The target is a Mut7-C RNAse domain-containing protein from Nitratifractor, possibly just one domain of it. Its site combines a helical stretch with neighbouring loops, and the binder is a nanobody.

Target sequence: MDGILSEKSLMRDDRVSRAKPAFIADAHLGKLARHLRFGGWDTLYFPSIADGELLNLARIQERILLTRDRGIHLGKGVRLHRLEAEELLPALIELAETFDLADTYDPFTRCMVCNTELQPIEADAVRGKVPPLVSRHFHTFKTCPHCQRIYWPGDHYQRMLEEWKEIFTQVQNK

Starting nanobody: QVQLVESGGGLVQAGGSLRLSCAASGSISNFYSVGWYRQAPGKQRELVAAILSSGRTNYADSVKGRFTLSRDNAKNTVYLQMNSLKPEDTAVYYCNVVRFGSYWGQGTQVTVSS

Modelled complex:
Amino acid sequence: MDGILSEKSLMRDDRVSRAKPAFIADAHLGKLARHLRFGGWDTLYFPSIADGELLNLARIQERILLTRDRGIHLGKGVRLHRLEAEELLPALIELAETFDLADTYDPFTRCMVCNTELQPIEADAVRGKVPPLVSRHFHTFKTCPHCQRIYWPGDHYQRMLEEWKEIFTQVQNK
Amino acid sequence: QVQLVESGGGLVQAGGSLRLSCAASGSISNFYSVGWYRQAPGKQRELVAAILSSGRTNYADSVKGRFTLSRDNAKNTVYLQMNSLKPEDTAVYYCNVVRFGSYWGQGTQVTVSS
Repeated sequence: MDGILSEKSLMRDDRVSRAKPAFIADAHLGKLARHLRFGGWDTLYFPSIADGELLNLARIQERILLTRDRGIHLGKGVRLHRLEAEELLPALIELAETFDLADTYDPFTRCMVCNTELQPIEADAVRGKVPPLVSRHFHTFKTCPHCQRIYWPGDHYQRMLEEWKEIFTQVQNK
Repeated sequence: QVQLVESGGGLVQAGGSLRLSCAASGSISNFYSVGWYRQAPGKQRELVAAILSSGRTNYADSVKGRFTLSRDNAKNTVYLQMNSLKPEDTAVYYCNVVRFGSYWGQGTQVTVSS
């Protein structure tokens, strides 16, 4: 884990409430939403949703709407970010710069699949629920209370950490 | 999955009242939002009222002061009290819950005669 980013994440009472963004992603942005969830940002995503519903949800839930759709017009009180980047990594860099994501980065805290906050689970309680190799080699586990998915700092997690480290490096080198 | 069943629609004269109910098959605690939309013939579905997870309630301008949204978490039920009904309130009313997805009921017809 990146100690500097983790420490910054832990200091987020009042400023995080105003500065920590929450998102809702357009129907084709599912992979983007999962990467944002990995970084700890509350991100709604629905594979199929009408533009009117999407706008209403963004407004009433005070979320930033992420879209590439040029045909969406701002309604009253909707915060919208229209992505310039076509590819995943450039889009994440664009968002990290626009919303200062390094300031609120908090990985290993949110389910990538269902957007629910993760809870710690004792290593003894994961026995029989993960492959034996995983339960023998890892000691830190979290679970999603909604979908029961178990997370641990394996190879996928490490690749996501390295990806976000590169994203933040690119933002700083501008 | 969340199943939603609306009830309480019907025919009412202008100036009258109706109370819509939406029974959810699961807990309505910890939803991102819960509320009501409506769709009149030939028009797009529009937000009527929603309660956010914060407890804040959002109303469409056209219904403010006349409609009241409430919920009973113990019964997993959302209510829309509709007073001072007008013919332009005629529509199919849909219960909507946003949690892990966006879930909709089948709709209930409200018809307001002049």

Every structure and outcome here is computed, and none comes from a binding measurement. Numbering runs sequentially along each chain rather than following an antibody scheme. Residues belong to the binder unless labelled as the target's. Each round mutates the working design, the best so far, and is compared with it.

## Round 1: V98I

V98 lies in CDR3, and its contacts are unknown because the starting design has no reliably modelled pose. Does V98I leave the target bound more firmly?

Result: No, less firmly, by prediction. The pose remains uncertain, so contacts cannot explain the drop. V98 stays.

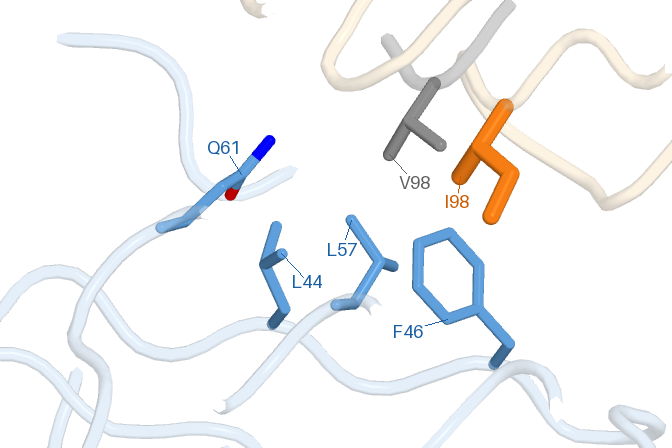
V98I near target L44, F46, L57 and Q61, with the old side chain gray, the new one orange and target residues blue. The close-ups each come from a single predicted structure, whose polar contacts are dashed; the text follows the consensus of the predictions, so the two can differ.

## Round 2: S102L

S102, also in CDR3, likewise has no known partners. How would S102L change the interaction with the target?

Result: It is predicted to strengthen it. A credible pose emerges, with L102 against target I49. Leucine probably supplies a hydrophobic anchor that serine cannot. S102L joins the working design.

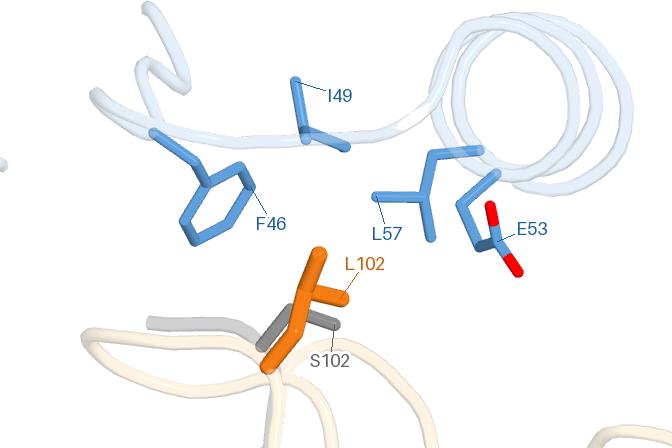
S102L near target F46, I49, E53 and L57.

## Round 3: F100L

F100 in CDR3 rests against target C114 and H146. If we make F100L, do we lose affinity?

Result: No, predicted affinity is about the same. Leucine touches the same residues, suggesting that the aromatic ring is dispensable. The working design keeps F100.

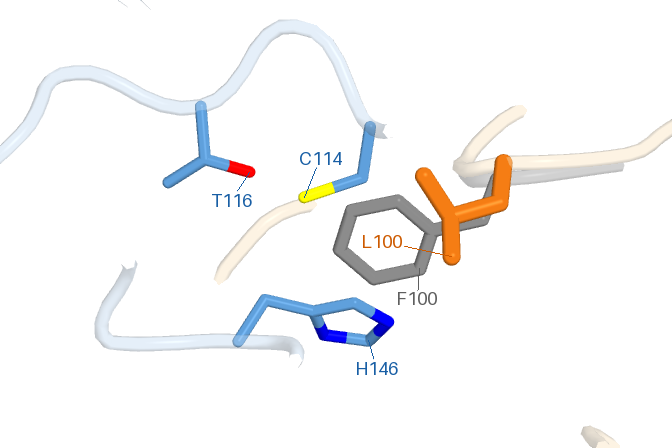
F100L near target C114, T116 and H146.

## Round 4: V98Y

In the current pose, V98 sits against target F46 and L57. How would V98Y change engagement with the target?

Result: It greatly weakens predicted engagement. The binder no longer settles into a dependable pose, perhaps because tyrosine is too large for this hydrophobic spot. V98 stays.

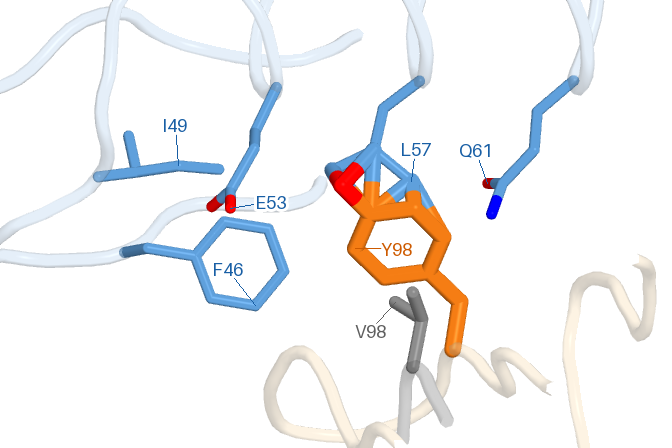
V98Y near target F46, I49, E53, L57 and Q61.

## Round 5: V98A

V98A shrinks the side chain facing target F46 and L57. Is binding increased, decreased or unchanged?

Result: Essentially unchanged, as modelled. Alanine only grazes both residues, so the position seems to tolerate lost bulk better than added bulk. V98 is retained.

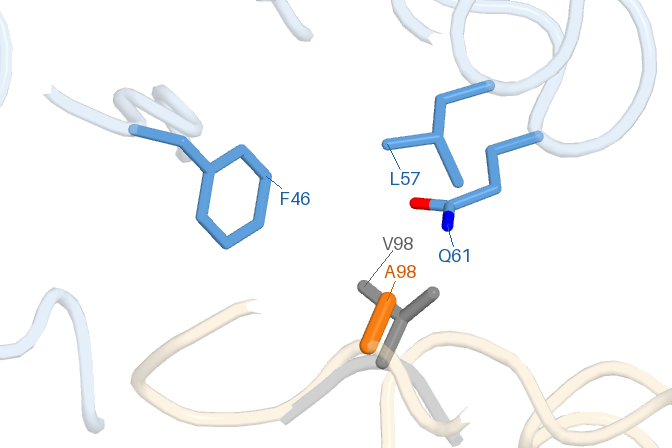
V98A near target F46, L57 and Q61.

## Round 6: S33Q and F100S

S33 in CDR1 hydrogen-bonds to target Q61, while F100 contacts target C114 and H146. Do S33Q and F100S together leave the target bound more firmly?

Result: Yes, more firmly, by prediction. Q33 keeps the bond to target Q61, and S100 only brushes target F46 and H146. The Y32 backbone gains a hydrogen bond to target Q61, and framework L47 now meets target I60. The binder may sit better against the helix, but neither mutation can be credited alone. Both are carried forward.

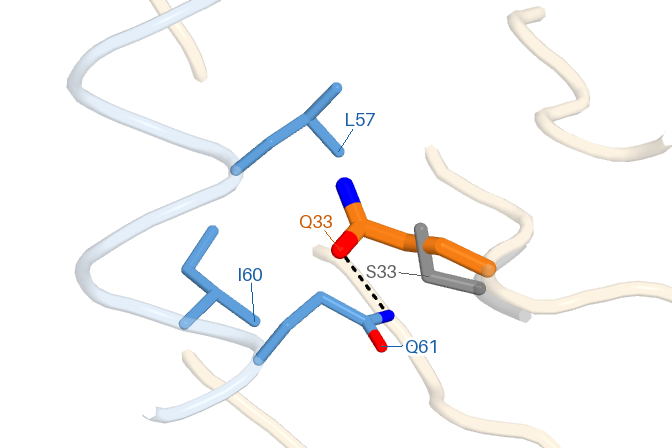
S33Q near target L57, I60 and Q61.

## Round 7: Q33A

Q33 hydrogen-bonds to target Q61. How would Q33A change the interaction?

Result: It is predicted to weaken it sharply. Alanine makes only faint contact with target L57, I60 and Q61. Its methyl group cannot hydrogen-bond as serine and glutamine do, which probably explains the loss. Q33 stays.

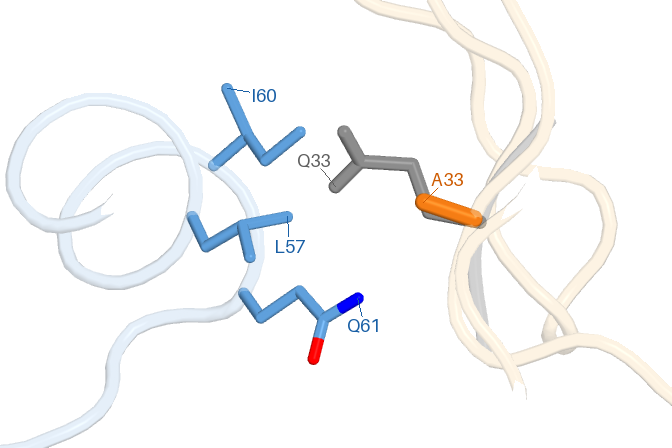
Q33A near target L57, I60 and Q61.

## Round 8: V98W

V98 still lies against target F46 and L57. If we make V98W, do we lose affinity?

Result: Yes, predicted affinity falls steeply. As with tyrosine, no trustworthy pose is found, which again suggests too little room for a large ring. V98 stays.

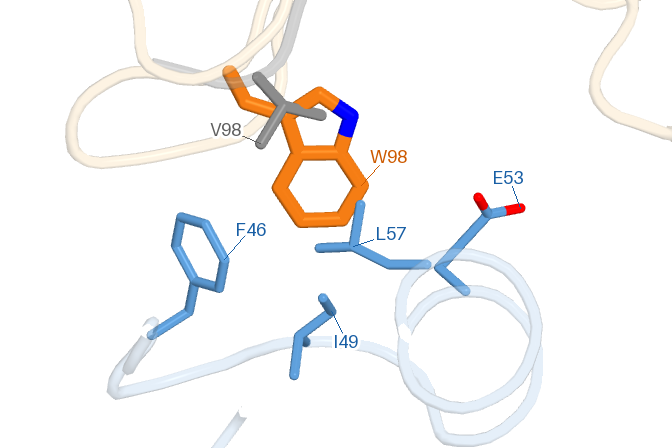
V98W near target F46, I49, E53 and L57.

## Round 9: S100K

S100 lightly touches target F46 and H146. How would S100K change engagement?

Result: It weakens modelled engagement. Lysine skims target Y45, F46 and V113 and loses touch with target H146. Its long, positively charged side chain apparently finds no useful partner. S100 remains.

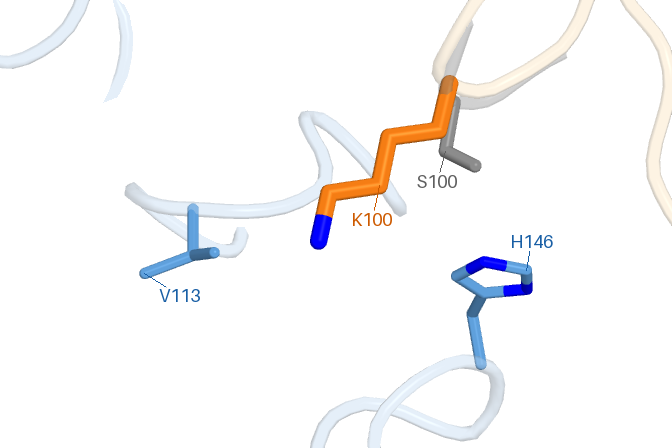
S100K near target V113 and H146.

## Round 10: L52V

L52 in CDR2 presses against target I60 and Q61. With L52V, is binding increased, decreased or unchanged?

Result: Increased, according to the prediction. Valine itself hardly reaches those residues, but A50 now contacts target I60 and L102 contacts target E53. The shorter side chain may let the surrounding surface seat more closely. L52V enters the working design.

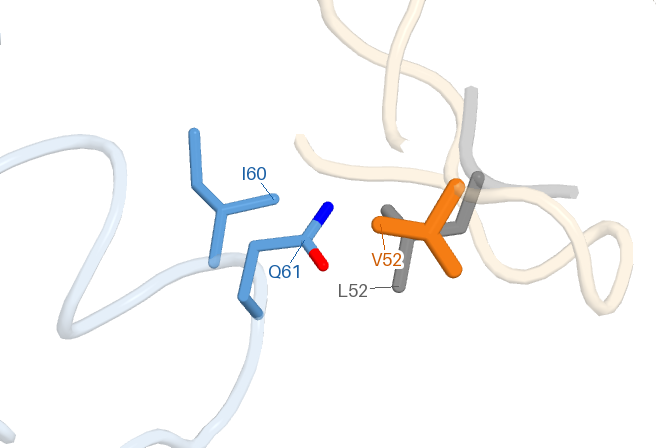
L52V near target I60 and Q61.

## Round 11: L102V

L102 nestles against target F46, I49 and E53. Does L102V leave the target bound more firmly?

Result: No, far less firmly, by prediction. Of those partners, valine keeps only target F46, and R99 loses its hydrogen bond to target T116. New contact between Q33 and target L57, and a salt bridge from R45 to target E53, do not compensate. Leucine's reach seems necessary to span this patch, and L102 stays.

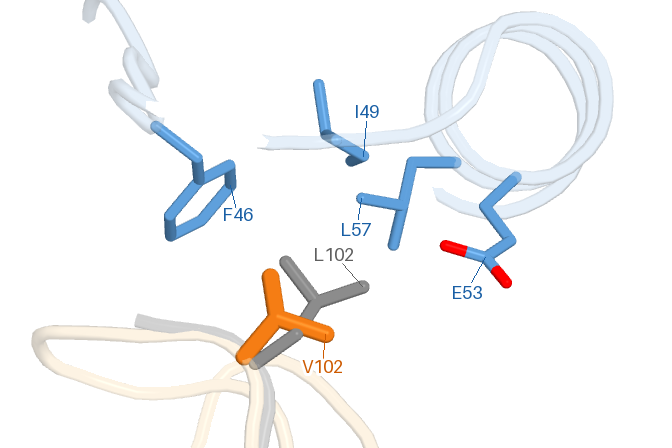
L102V near target F46, I49, E53 and L57.

## Round 12: V52Y

V52 makes only glancing contact with target I60 and Q61. How would V52Y change the interaction?

Result: It is predicted to weaken it greatly. The pose becomes unreliable. Since valine also outperforms leucine, bulk here probably crowds the target helix. V52 stays.

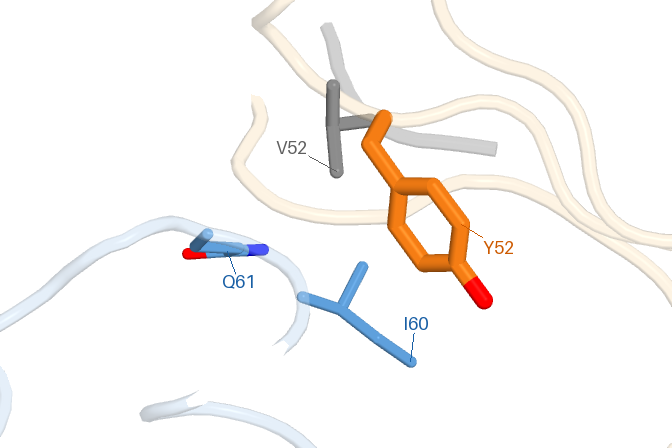
V52Y near target I60 and Q61.

## Round 13: Y32H

Y32 in CDR1 lies against target L44 and hydrogen-bonds to the side chain and backbone of target N115. Its own backbone bonds to target Q61. If we make Y32H, do we lose affinity?

Result: Yes, predicted affinity falls. Histidine keeps target L44 and Q61 but loses target N115, probably because it is too short. R99 also parts from target T116, and L102 from target E53, although S100 gains contact with target C114 and a hydrogen bond to target H146. Y32 stays.

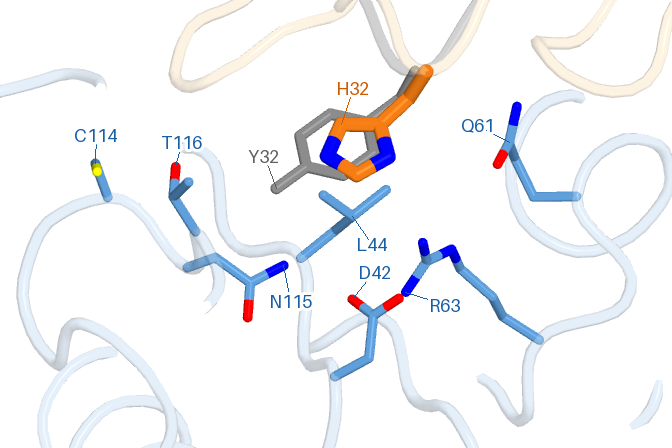
Y32H near target D42, L44, Q61, R63, C114, N115 and T116.

## Round 14: S100E

S100 now just grazes target F46. How would S100E change engagement?

Result: It strengthens predicted engagement. Glutamate lies against target C114 and H146 and hydrogen-bonds to that histidine. R45 gains a salt bridge to target E53, while L102 loses contact with it. A carboxylate with this reach plausibly suits the histidine better than short serine or positive lysine does. S100E is carried forward.

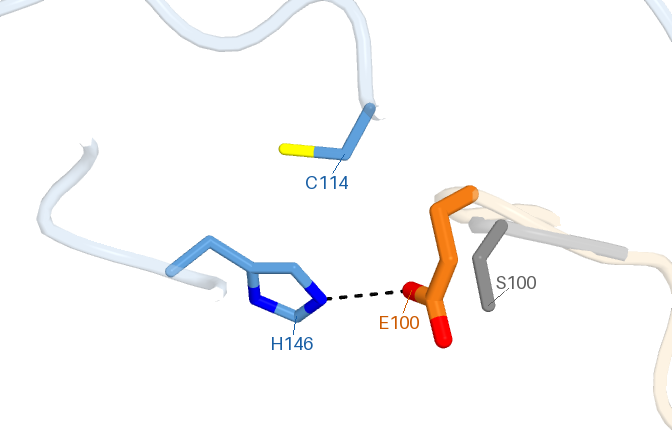
S100E near target C114 and H146.

## Round 15: Y32G

Y32 still links target L44, Q61 and N115, and Y32G removes its side chain. Is binding increased, decreased or unchanged?

Result: Decreased, as modelled. Glycine retains only a faint touch on target Q61. Q33 loses its packing against target I60, and R99 its bond to target T116, suggesting that tyrosine also steadies other contacts. Y32 stays.

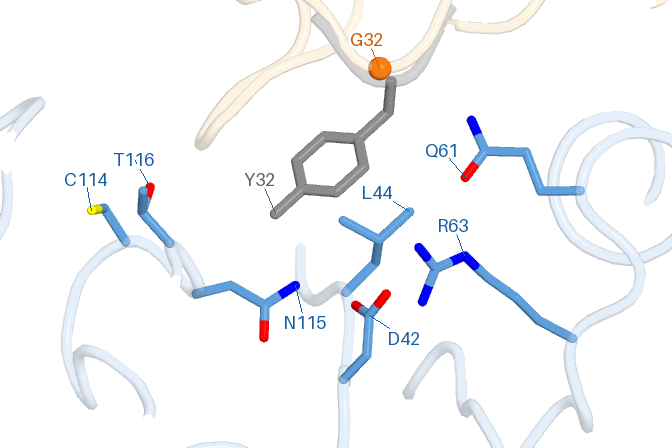
Y32G near target D42, L44, Q61, R63, C114, N115 and T116.

## Round 16: Y32S

Y32S puts a small hydroxyl-bearing residue in place of the tyrosine contacting target L44, Q61 and N115. Is the target then bound more firmly?

Result: No, less firmly, by prediction. Serine hydrogen-bonds to target Q61 but misses target L44 and N115, and the bond from R99 to target T116 disappears. The hydroxyl seems to need the ring to position it. Y32 stays.

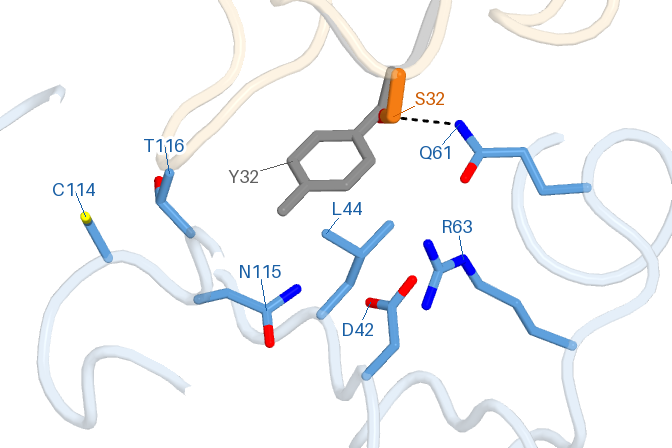
Y32S near target D42, L44, Q61, R63, C114, N115 and T116.

## Round 17: N58Y

N58 in CDR2 rests on target I60. How would N58Y change the interaction?

Result: It is predicted to weaken it. Tyrosine covers target R59 and I60, V52 closes on target I60, and L102 regains target E53. However, R99 loses its bond to target T116, which may outweigh the added packing. N58 stays.

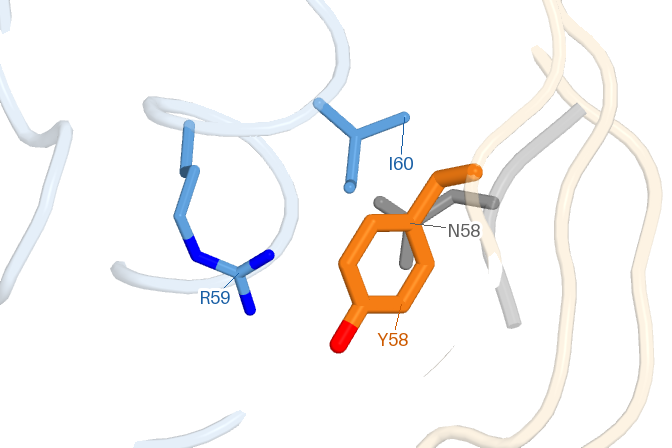
N58Y near target R59 and I60.

## What this target wants

The best design is that of round 14, carrying S33Q, L52V, F100E and S102L. It has a confidently modelled interface and is predicted to bind far better than the start.

Final nanobody: QVQLVESGGGLVQAGGSLRLSCAASGSISNFYQVGWYRQAPGKQRELVAAIVSSGRTNYADSVKGRFTLSRDNAKNTVYLQMNSLKPEDTAVYYCNVVREGLYWGQGTQVTVSS

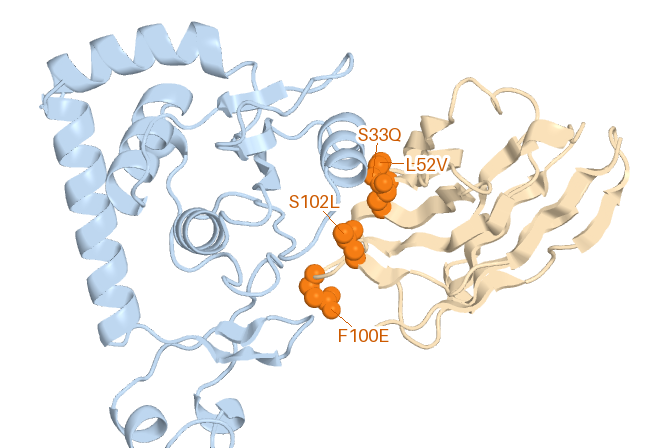
The whole final complex, with the target pale blue, the binder pale orange and side chains that differ from the start as orange spheres.

On the target's hydrophobic patch of F46, I49 and L57, the predictions favor leucine at binder position 102 and a small nonpolar residue, valine or alanine, at 98.

Along the helix, they favor a hydrogen-bonding residue such as glutamine at 33, facing target Q61, and compact valine at 52. Q33, L47, A50 and N58 surround target I60, whose backbone bonds to R56. Framework Y37, R45 and W104 meet target E53, with Y37 also bonding to target N56; these framework positions remain untested.

At the target's loops, the predictions favor tyrosine at 32 for target L44 and N115, glutamate at 100 for target H146, and preserving the bond from R99 to target T116, which several weaker variants lose.

They disfavor large aromatics at 52 and 98, tyrosine at 58, lysine at 100, alanine at 33, and shorter side chains at 32 and 102.